# Side-chain changes in a minibinder against a Catellatospora GGDEF domain-containing protein

The starting design was a 76-residue minibinder modelled against a GGDEF domain-containing protein from Catellatospora, whose sequence here may represent a single domain. Every structure and binding effect described below was computed, and none was measured.

Target sequence: MWSAALVSISVDVFLRNDSGNLVILTTPPDESDLVGHDDTRHTLWGSPAVRALGATVVVGLSIGDVWVDFVALDDLVNDCELILKHLADVAAASGRGEDYIRFRIGNLRAATERARAHRAGVVIWAGHGDLVYAARPAGDADPTAA

Starting binder: MKLSEAQKRALASVAEKLRRYARSLRKNPAGLVIKVSWKPPGAGSDAPREEVTISVPADELEAVAERILEALREQQ

Predicted complex (target, then binder):
């Protein structure tokens, strides 16, 4: 008996190895992968306030899980910076506190740094909803395909 | 078997990620490789991480996740 209100969005690093297999580099257990309760897809990340800032990557969370390839990591970081620059307004619009948002932004940025170290992407996900891709690599395969 | 707290958290993370991946690809699930890393207990901030790689075939994603979760419940 699970509901969307009990589901938490997390961030992990992903890449494809030389054999073409999808590899998830999980967030280390001594670090945090928290991105928010599932309702923050609509109340925060894909909210009108965040869209109005010009965010382009995190807003996809309102559609589904977001897969960010290596080449789009700077776009994700830019979204994080936009939100931090306008944090009080975003917090008021979302109904979440500034510390809640700042912590999750920190987790996204930490994952981005781990991804850069591996020339990899990040996935922001809870395992339901549509798949949203930011800057899919050249070729036809998506990051979840066999 | 005795598992450290770091190992328990790592296994719980693996199980959750296997289930998320299986749900995402319900029509045509693929196998998944998961790499888990952690700093050893008591290690300094610049110590190298230890890591494990787990490869799970497509037709075993949910079964392996459930076995991990059951093992973790027995630890509590």
């Amino acid at each position: 008996m699970w509901s969307a209100a009990l589901v938490s969005i997390s961030v992990d690093v992903f890449l494809r190895n030389d054999s073409g297999n999808l590899v998830i580099l999980t967030t280390p257990p001594d670090e945090s992968d928290l991105v928010g309760h599932d309702d923050t897809r609509h109340t925060l990340w894909g909210s009108p306030a965040v869209r109005a800032l010009g965010a382009t990557v995190v807003v996809g969370l309102s559609i589904g899980d977001v897969w960010v390839d290596f080449v789009a990591l700077d776009d994700l970081v830019n979204d994080c910076e936009l939100i931090l620059k306008h944090l009080a307004d975003v917090a008021a619009a979302s109904g979440r506190g500034e510390d809640y948002i700042r912590f999750r932004i920190g987790n996204l940025r930490a994952a981005t740094e781990r991804a850069r170290a591996h020339r990899a992407g990040v996935v922001i996900w809870a395992g339901h909803g549509d798949l949203v891709y930011a800057a899919r690599p050249a070729g036809d395969a998506d990051p979840t395909a066999a | 078997m005795k598992l450290s707290e770091a190992q328990k958290r790592a296994l719980a993370s693996v199980a959750e990620k296997l289930r998320r991946y299986a749900r995402s690809l319900r029509k045509n699930p693929a196998g998944l490789v998961i790499k888990v890393s952690w700093k050893p207990p008591g290690a300094g901030s610049d110590a190298p991480r230890e890591e494990v790689t787990i490869s799970v075939p497509a037709d075993e994603l949910e079964a392996v996740a459930e076995r991990i979760l059951e093992a973790l419940r027995e630890q509590q």

The binder's first strand ran along a target strand, with binder Val33 and Lys35 making backbone hydrogen bonds to the target's Leu22, Ile24 and Thr26. From the binder's first helix, Lys17 formed salt bridges with target Asp12 and Asp33, while Arg20 and Tyr21 lay against target Trp125. Binder Trp38 and Arg49 met the target's proline-rich, acidic loop from Pro28 to Glu31.

Each variant was built from the best design so far, called the parent sequence, and compared with it. All changes were in the binder.

## Lys35→Phe and Trp38→Val

Lys35 lay across target Val23 and Leu25, and Trp38 rested on target Pro29. Replacing both was computed to be roughly neutral, and the parent sequence was kept. Phe35 contacted target Asn21 and Val23, and its backbone paired with target Leu22 and Ile24, suggesting that the strand had slipped along its partner. Val38 only grazed target Thr26. Gains and losses may have cancelled in this arrangement.

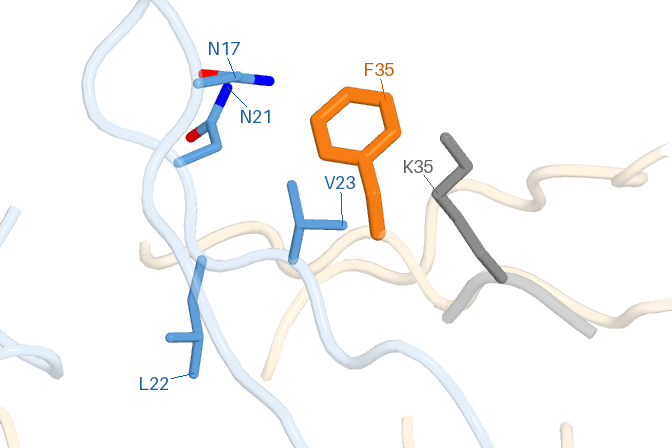
Lys35→Phe near target Asn17, Asn21, Leu22 and Val23, with the old binder laid onto the new pose, the old side chain gray, the new one orange and target residues blue. These views use one predicted model apiece and draw its polar contacts as dashes; a bond that most other predictions lack is treated as absent in the text.

## Arg20→Ile and Lys35→Ile

Arg20 hydrogen-bonded to target Ser10 and the backbone of Ser8 and Trp125, and lay along target Trp125 to Gly127. Lys35 covered target Val23 and Leu25. With isoleucine at both positions, the variant was expected to be a stronger binder and became the parent sequence.

Ile20 gave up the hydrogen bonds but stayed against target Trp125 and Ala126, while Ile35 preserved the lysine's contacts. Both sites offered nonpolar surface, which isoleucine could probably cover without the cost of stripping water from a charged group. The contribution of each change was not separated.

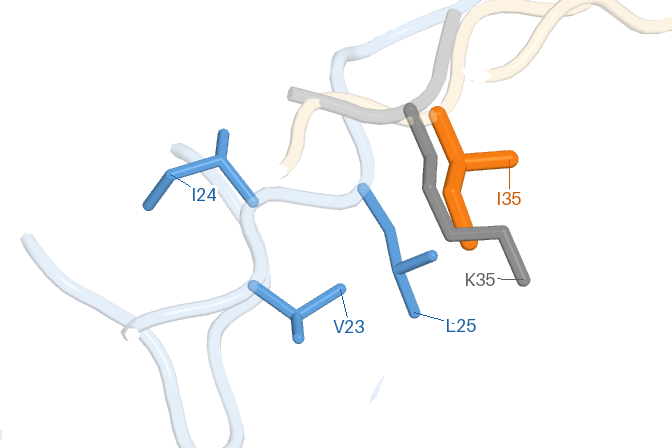
Lys35→Ile beside target Val23, Ile24 and Leu25.

## Lys17→Gln and Ser37→Leu

In the parent sequence, Lys17 bridged target Asp12 and Asp33 and hydrogen-bonded to target Ser10, whereas Ser37 only brushed target Pro28 and Pro29. This pair of changes was computed to be strongly unfavorable and was dropped. No reliable bound structure emerged. Glutamine can donate hydrogen bonds but cannot balance acidic side chains, so the lost charge was a plausible cause, although Leu37 may have contributed.

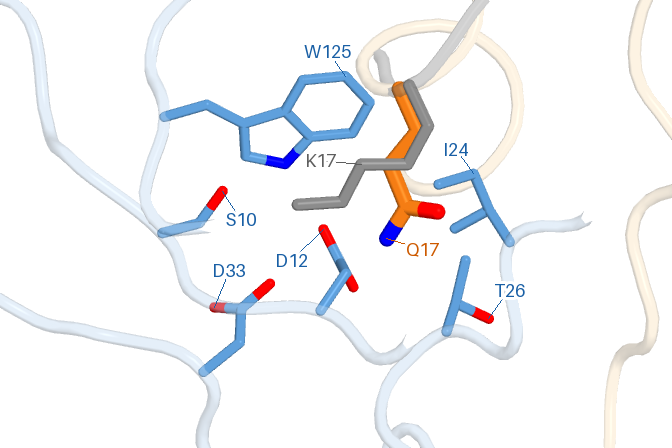
Lys17→Gln, laid onto the earlier design's pose, near target Ser10, Asp12, Asp33 and Trp125.

## Arg9→Trp and Val36→Thr

Both original residues made only glancing contact, Arg9 with target Pro29 and Val36 with target Thr26. The variant was expected to be a much weaker binder, leaving the parent sequence in place. Its position on the target was uncertain, and the slight original contacts did not explain so large a loss.

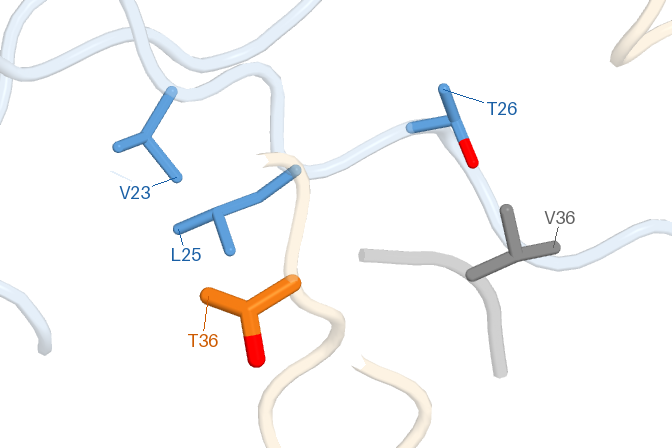
Val36→Thr, superimposed on the earlier design's pose, with target Val23, Leu25 and Thr26.

## Lys17→Thr and Val33→Phe

Lys17 engaged target Asp12 and Asp33, while Val33 paired with the target strand and touched its Val23. Changing them together was computed to be highly unfavorable, and neither change was kept. The complex could not be modelled with confidence. Either removing the positive charge or crowding the paired strands with an aromatic ring could have been responsible.

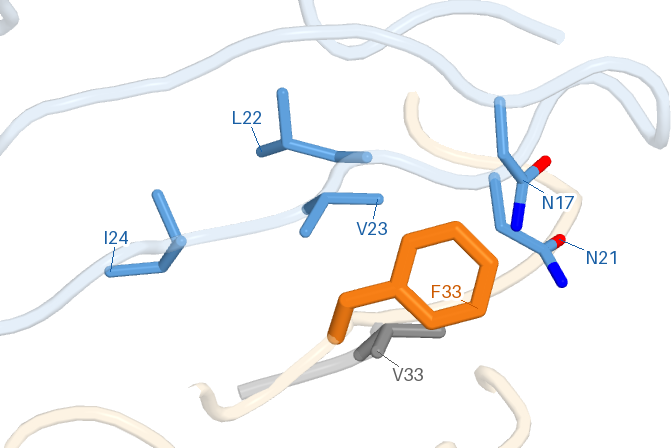
Val33→Phe, placed on the earlier design's pose, near target Asn17 and Asn21 through Ile24.

## Ala10→Tyr and Gly31→Gln

Ala10 sat at the fringe of target Pro29, and Gly31 had no persistent target contact. The result was expected to be a far weaker binder, with no dependable pose, and was set aside. Direct contacts offered little explanation. Tyrosine may have needed more room than was available, or the binder's loop may have relied on backbone angles that glycine adopts most easily.

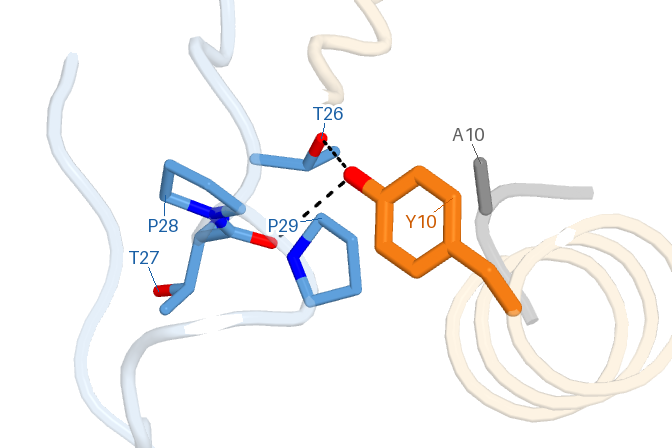
Ala10→Tyr beside target Thr26, Thr27, Pro28 and Pro29.

## Val33→Phe and Trp38→Leu

Val33 lay against target Val23, and Trp38 against target Pro29. These changes were computed to be very unfavorable and were discarded. Again the binder could not be placed reliably. Phe33 had now appeared in two such variants, whereas Trp38 had once been replaced without a net penalty. That pointed toward bulk at position 33, though Phe33 was never tested alone.

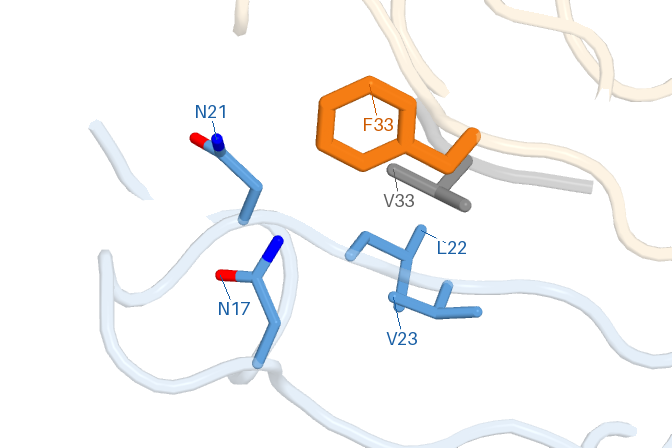
Val33→Phe among target Asn17, Asn21, Leu22 and Val23.

## Ser37→Pro

Ser37, in the binder's first strand, lightly touched target Pro28 and Pro29. The proline variant was expected to be a weaker binder and was not carried forward. Pro37 settled against target Thr26 and Pro28, but binder Leu32 lost its contact with target Ile24. Proline restricts the backbone and lacks an amide hydrogen, so it may have distorted the strand enough to outweigh the added local packing.

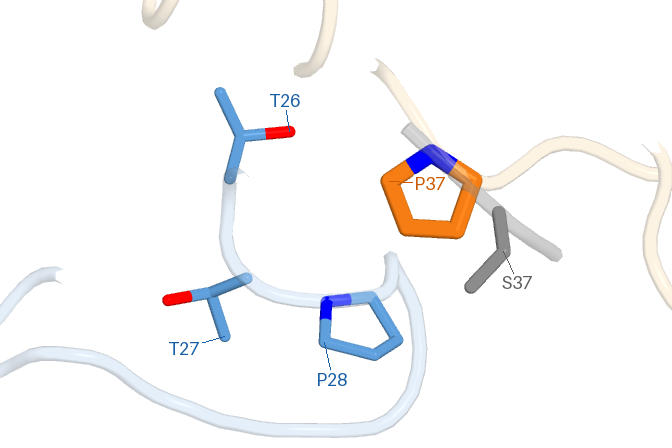
Ser37→Pro next to target Thr26, Thr27 and Pro28.

## Arg49→Tyr

From a binder loop, Arg49 leaned on target Pro28 and formed salt bridges with target Asp30 and Glu31. Tyrosine here was computed to be strongly unfavorable, so arginine stayed. Tyr49 still touched Pro28 and hydrogen-bonded to Asp30, but the salt bridges were gone. Because this change stood alone, it gave good grounds to infer that the acidic loop favored a positive charge over a neutral hydrogen-bond donor.

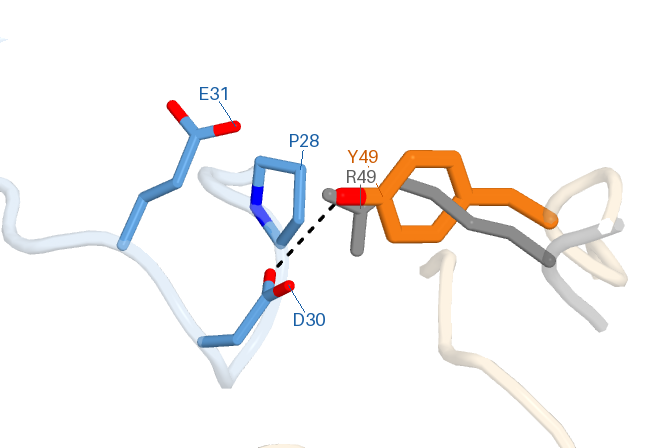
Arg49→Tyr with target Pro28, Asp30 and Glu31.

## Ser13→Gly and Ile20→Arg

Ser13 skimmed target Thr26, and Ile20 covered target Trp125 and Ala126. A much weaker binder was expected from this combination, and the parent sequence stood. Gly13 had no lasting target contact, while Arg20 hydrogen-bonded to target Ser10 and touched Ala126 and Gly127 but no longer covered Trp125. The binder shifted, and its Arg23 lost hold of target Ala126 and Gly127. Glycine may have loosened the helix, and the returning charge may have suited this surface poorly.

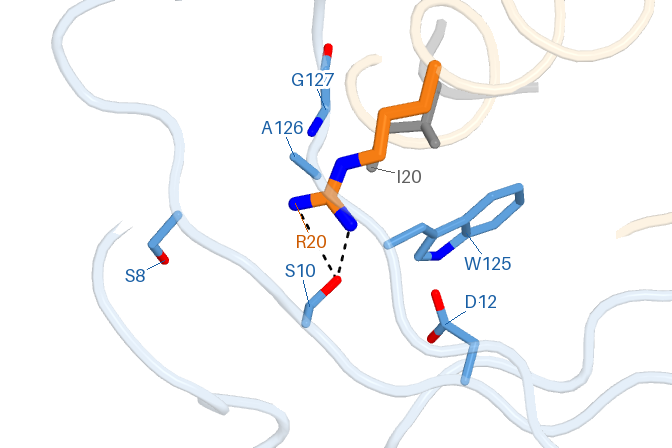
Ile20→Arg near target Ser8, Ser10, Asp12 and Trp125 through Gly127.

## Asn28→Met and Leu32→Met

Asn28 made faint contact with the target's last residues, Thr144 to Ala146, while Leu32 sat on target Leu22 and Ile24. The methionine pair was computed to be unfavorable and was not adopted. Met28 found no steady partner. Met32 kept target Ile24 but lost Leu22, although binder Gly31 gained a backbone hydrogen bond to that residue. A flexible, unbranched side chain may have filled this hydrophobic patch less well.

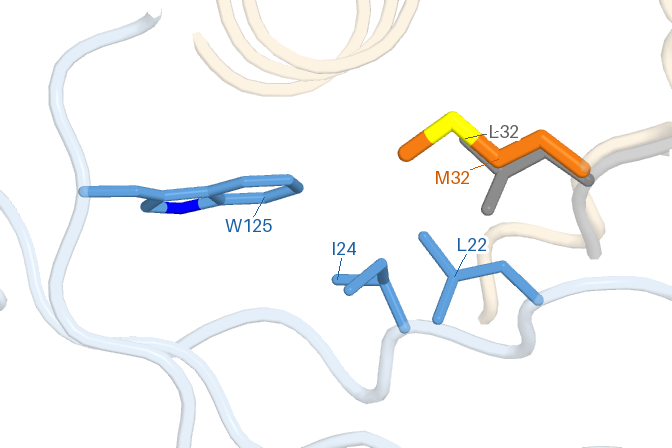
Leu32→Met beside target Leu22, Ile24 and Trp125.

## Tyr21→Met and Arg49→Met

Tyr21 nestled against target Leu22, Trp125 and Thr144, and Arg49 paired with target Asp30 and Glu31. With methionine at both sites, the variant was expected to be a far weaker binder and was dropped. No trustworthy pose was obtained. Given the result with Tyr49, losing the arginine's charge might have sufficed, so the separate value of the Tyr21 ring remained uncertain.

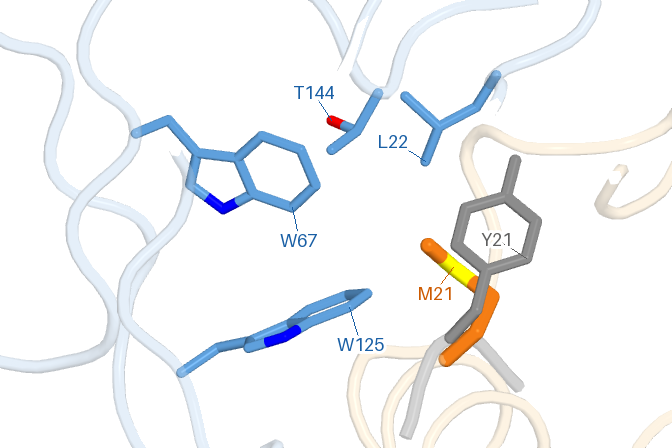
Tyr21→Met among target Leu22, Trp67, Trp125 and Thr144.

## Ala6→Asn and Lys17→Gln

Ala6 scarcely reached target Pro29, whereas Lys17 bonded to target Ser10, Asp12 and Asp33. The changes were computed to be highly unfavorable and were not retained. The binding arrangement was unresolved, as in every variant lacking Lys17. That recurrence with different accompanying changes suggested that the lysine's salt bridges helped anchor the helix.

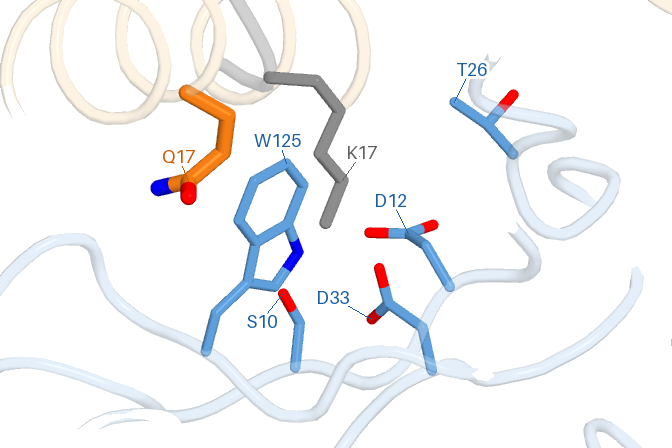
Lys17→Gln, overlaid on the earlier design's pose, with target Ser10, Asp12, Thr26, Asp33 and Trp125.

## Leu32→Ile and Val33→Thr

Leu32 contacted the side chains of target Leu22 and Ile24, while Val33 bonded to their backbone and touched target Val23. This variant was expected to be a stronger binder and became the parent sequence.

Ile32 and Thr33 kept the same partners, and binder Arg49 lost its packing against target Pro28, so the contacts did not account for the gain. Both new residues branch at the beta carbon, a shape that suits strands. Isoleucine may have steadied the backbone, and threonine offered valine's size with a more polar surface, but neither change was isolated.

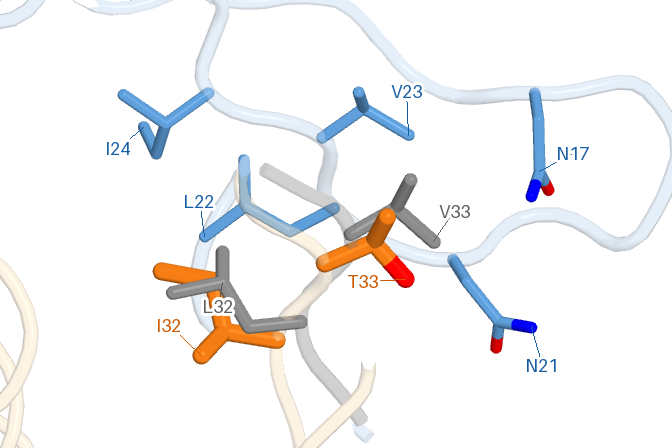
Leu32→Ile and Val33→Thr alongside target Asn17 and Asn21 through Ile24.

## Val36→Ala

Val36 had only marginal contact with target Thr26. Trimming it to alanine was computed to be favorable, and the change entered the parent sequence. Ala36 touched Thr26 just as lightly, while binder Arg49 regained its packing against target Pro28. The smaller side chain may have let neighbouring parts of the binder settle. This reading was compatible with the earlier Thr36 variant, which had retained valine's bulk.

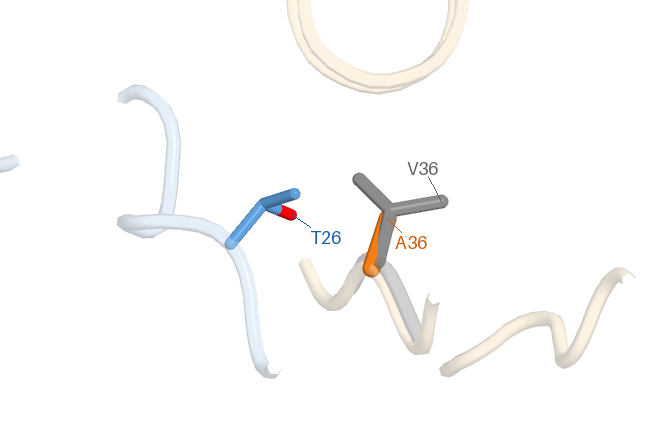
Val36→Ala next to target Thr26.

## Ile20→Arg and Ile35→Lys

Ile20 rested on target Trp125 and Ala126, and Ile35 on target Val23 and Leu25. Restoring the starting residues was expected to give a much weaker binder, so both isoleucines stayed. Arg20 recovered its original hydrogen bonds, and Lys35 matched the isoleucine's contacts. Elsewhere, binder Lys17 lost its hydrogen bond to target Ser10, and binder Glu16 no longer sat close to the like charge of target Asp33. The added bonds and eased repulsion apparently failed to repay the cost of partly burying charged groups, and Arg20 may also have competed with Lys17 for Ser10.

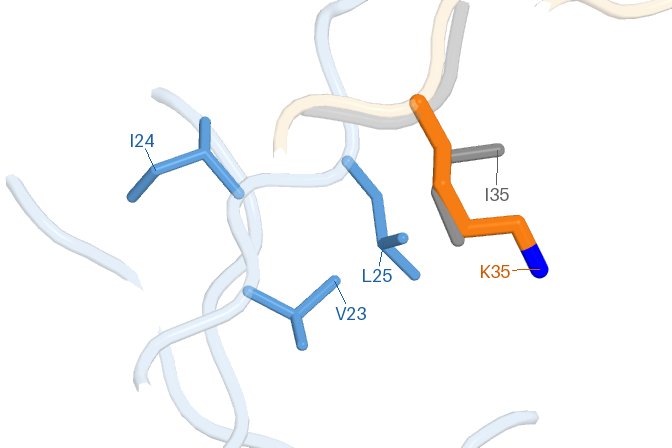
Ile35→Lys beside target Val23, Ile24 and Leu25.

## The resulting design

The best design overall was the Val36→Ala variant, which also carried Arg20→Ile, Leu32→Ile, Val33→Thr and Lys35→Ile. It was expected to be a much stronger binder than the starting design, and its interface was modelled with confidence.

Final binder: MKLSEAQKRALASVAEKLRIYARSLRKNPAGITIIASWKPPGAGSDAPREEVTISVPADELEAVAERILEALREQQ

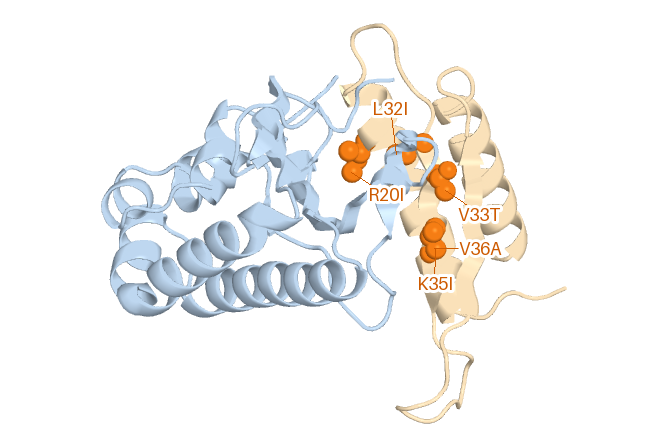
The whole final complex, with the target pale blue, the binder pale orange and side chains that differ from the start as orange spheres.

## What the predictions favored for this target

The predictions favored a binder strand paired with target Leu22 to Thr26 and carrying compact, beta-branched side chains. Binder Ile32 covered target Leu22 and Ile24, Thr33 met target Val23, and Ile35 spanned target Val23 and Leu25. At binder position 36, the smaller alanine was preferred. On the helix, they favored nonpolar cover for target Trp125, supplied by Ile20 alongside the ring of Tyr21, although the benefit of Ile20 was seen only together with Ile35.

Positive charge was favored where it met acidic residues, with binder Lys17 at target Asp12 and Asp33, and binder Arg49 at the loop containing target Asp30. The clearest things to avoid, each shown by a single change, were a neutral tyrosine in place of Arg49 and proline at strand position 37. Paired changes also argued against removing Lys17, placing an aromatic ring at position 33, and returning charged side chains to positions 20 and 35, even when they added hydrogen bonds.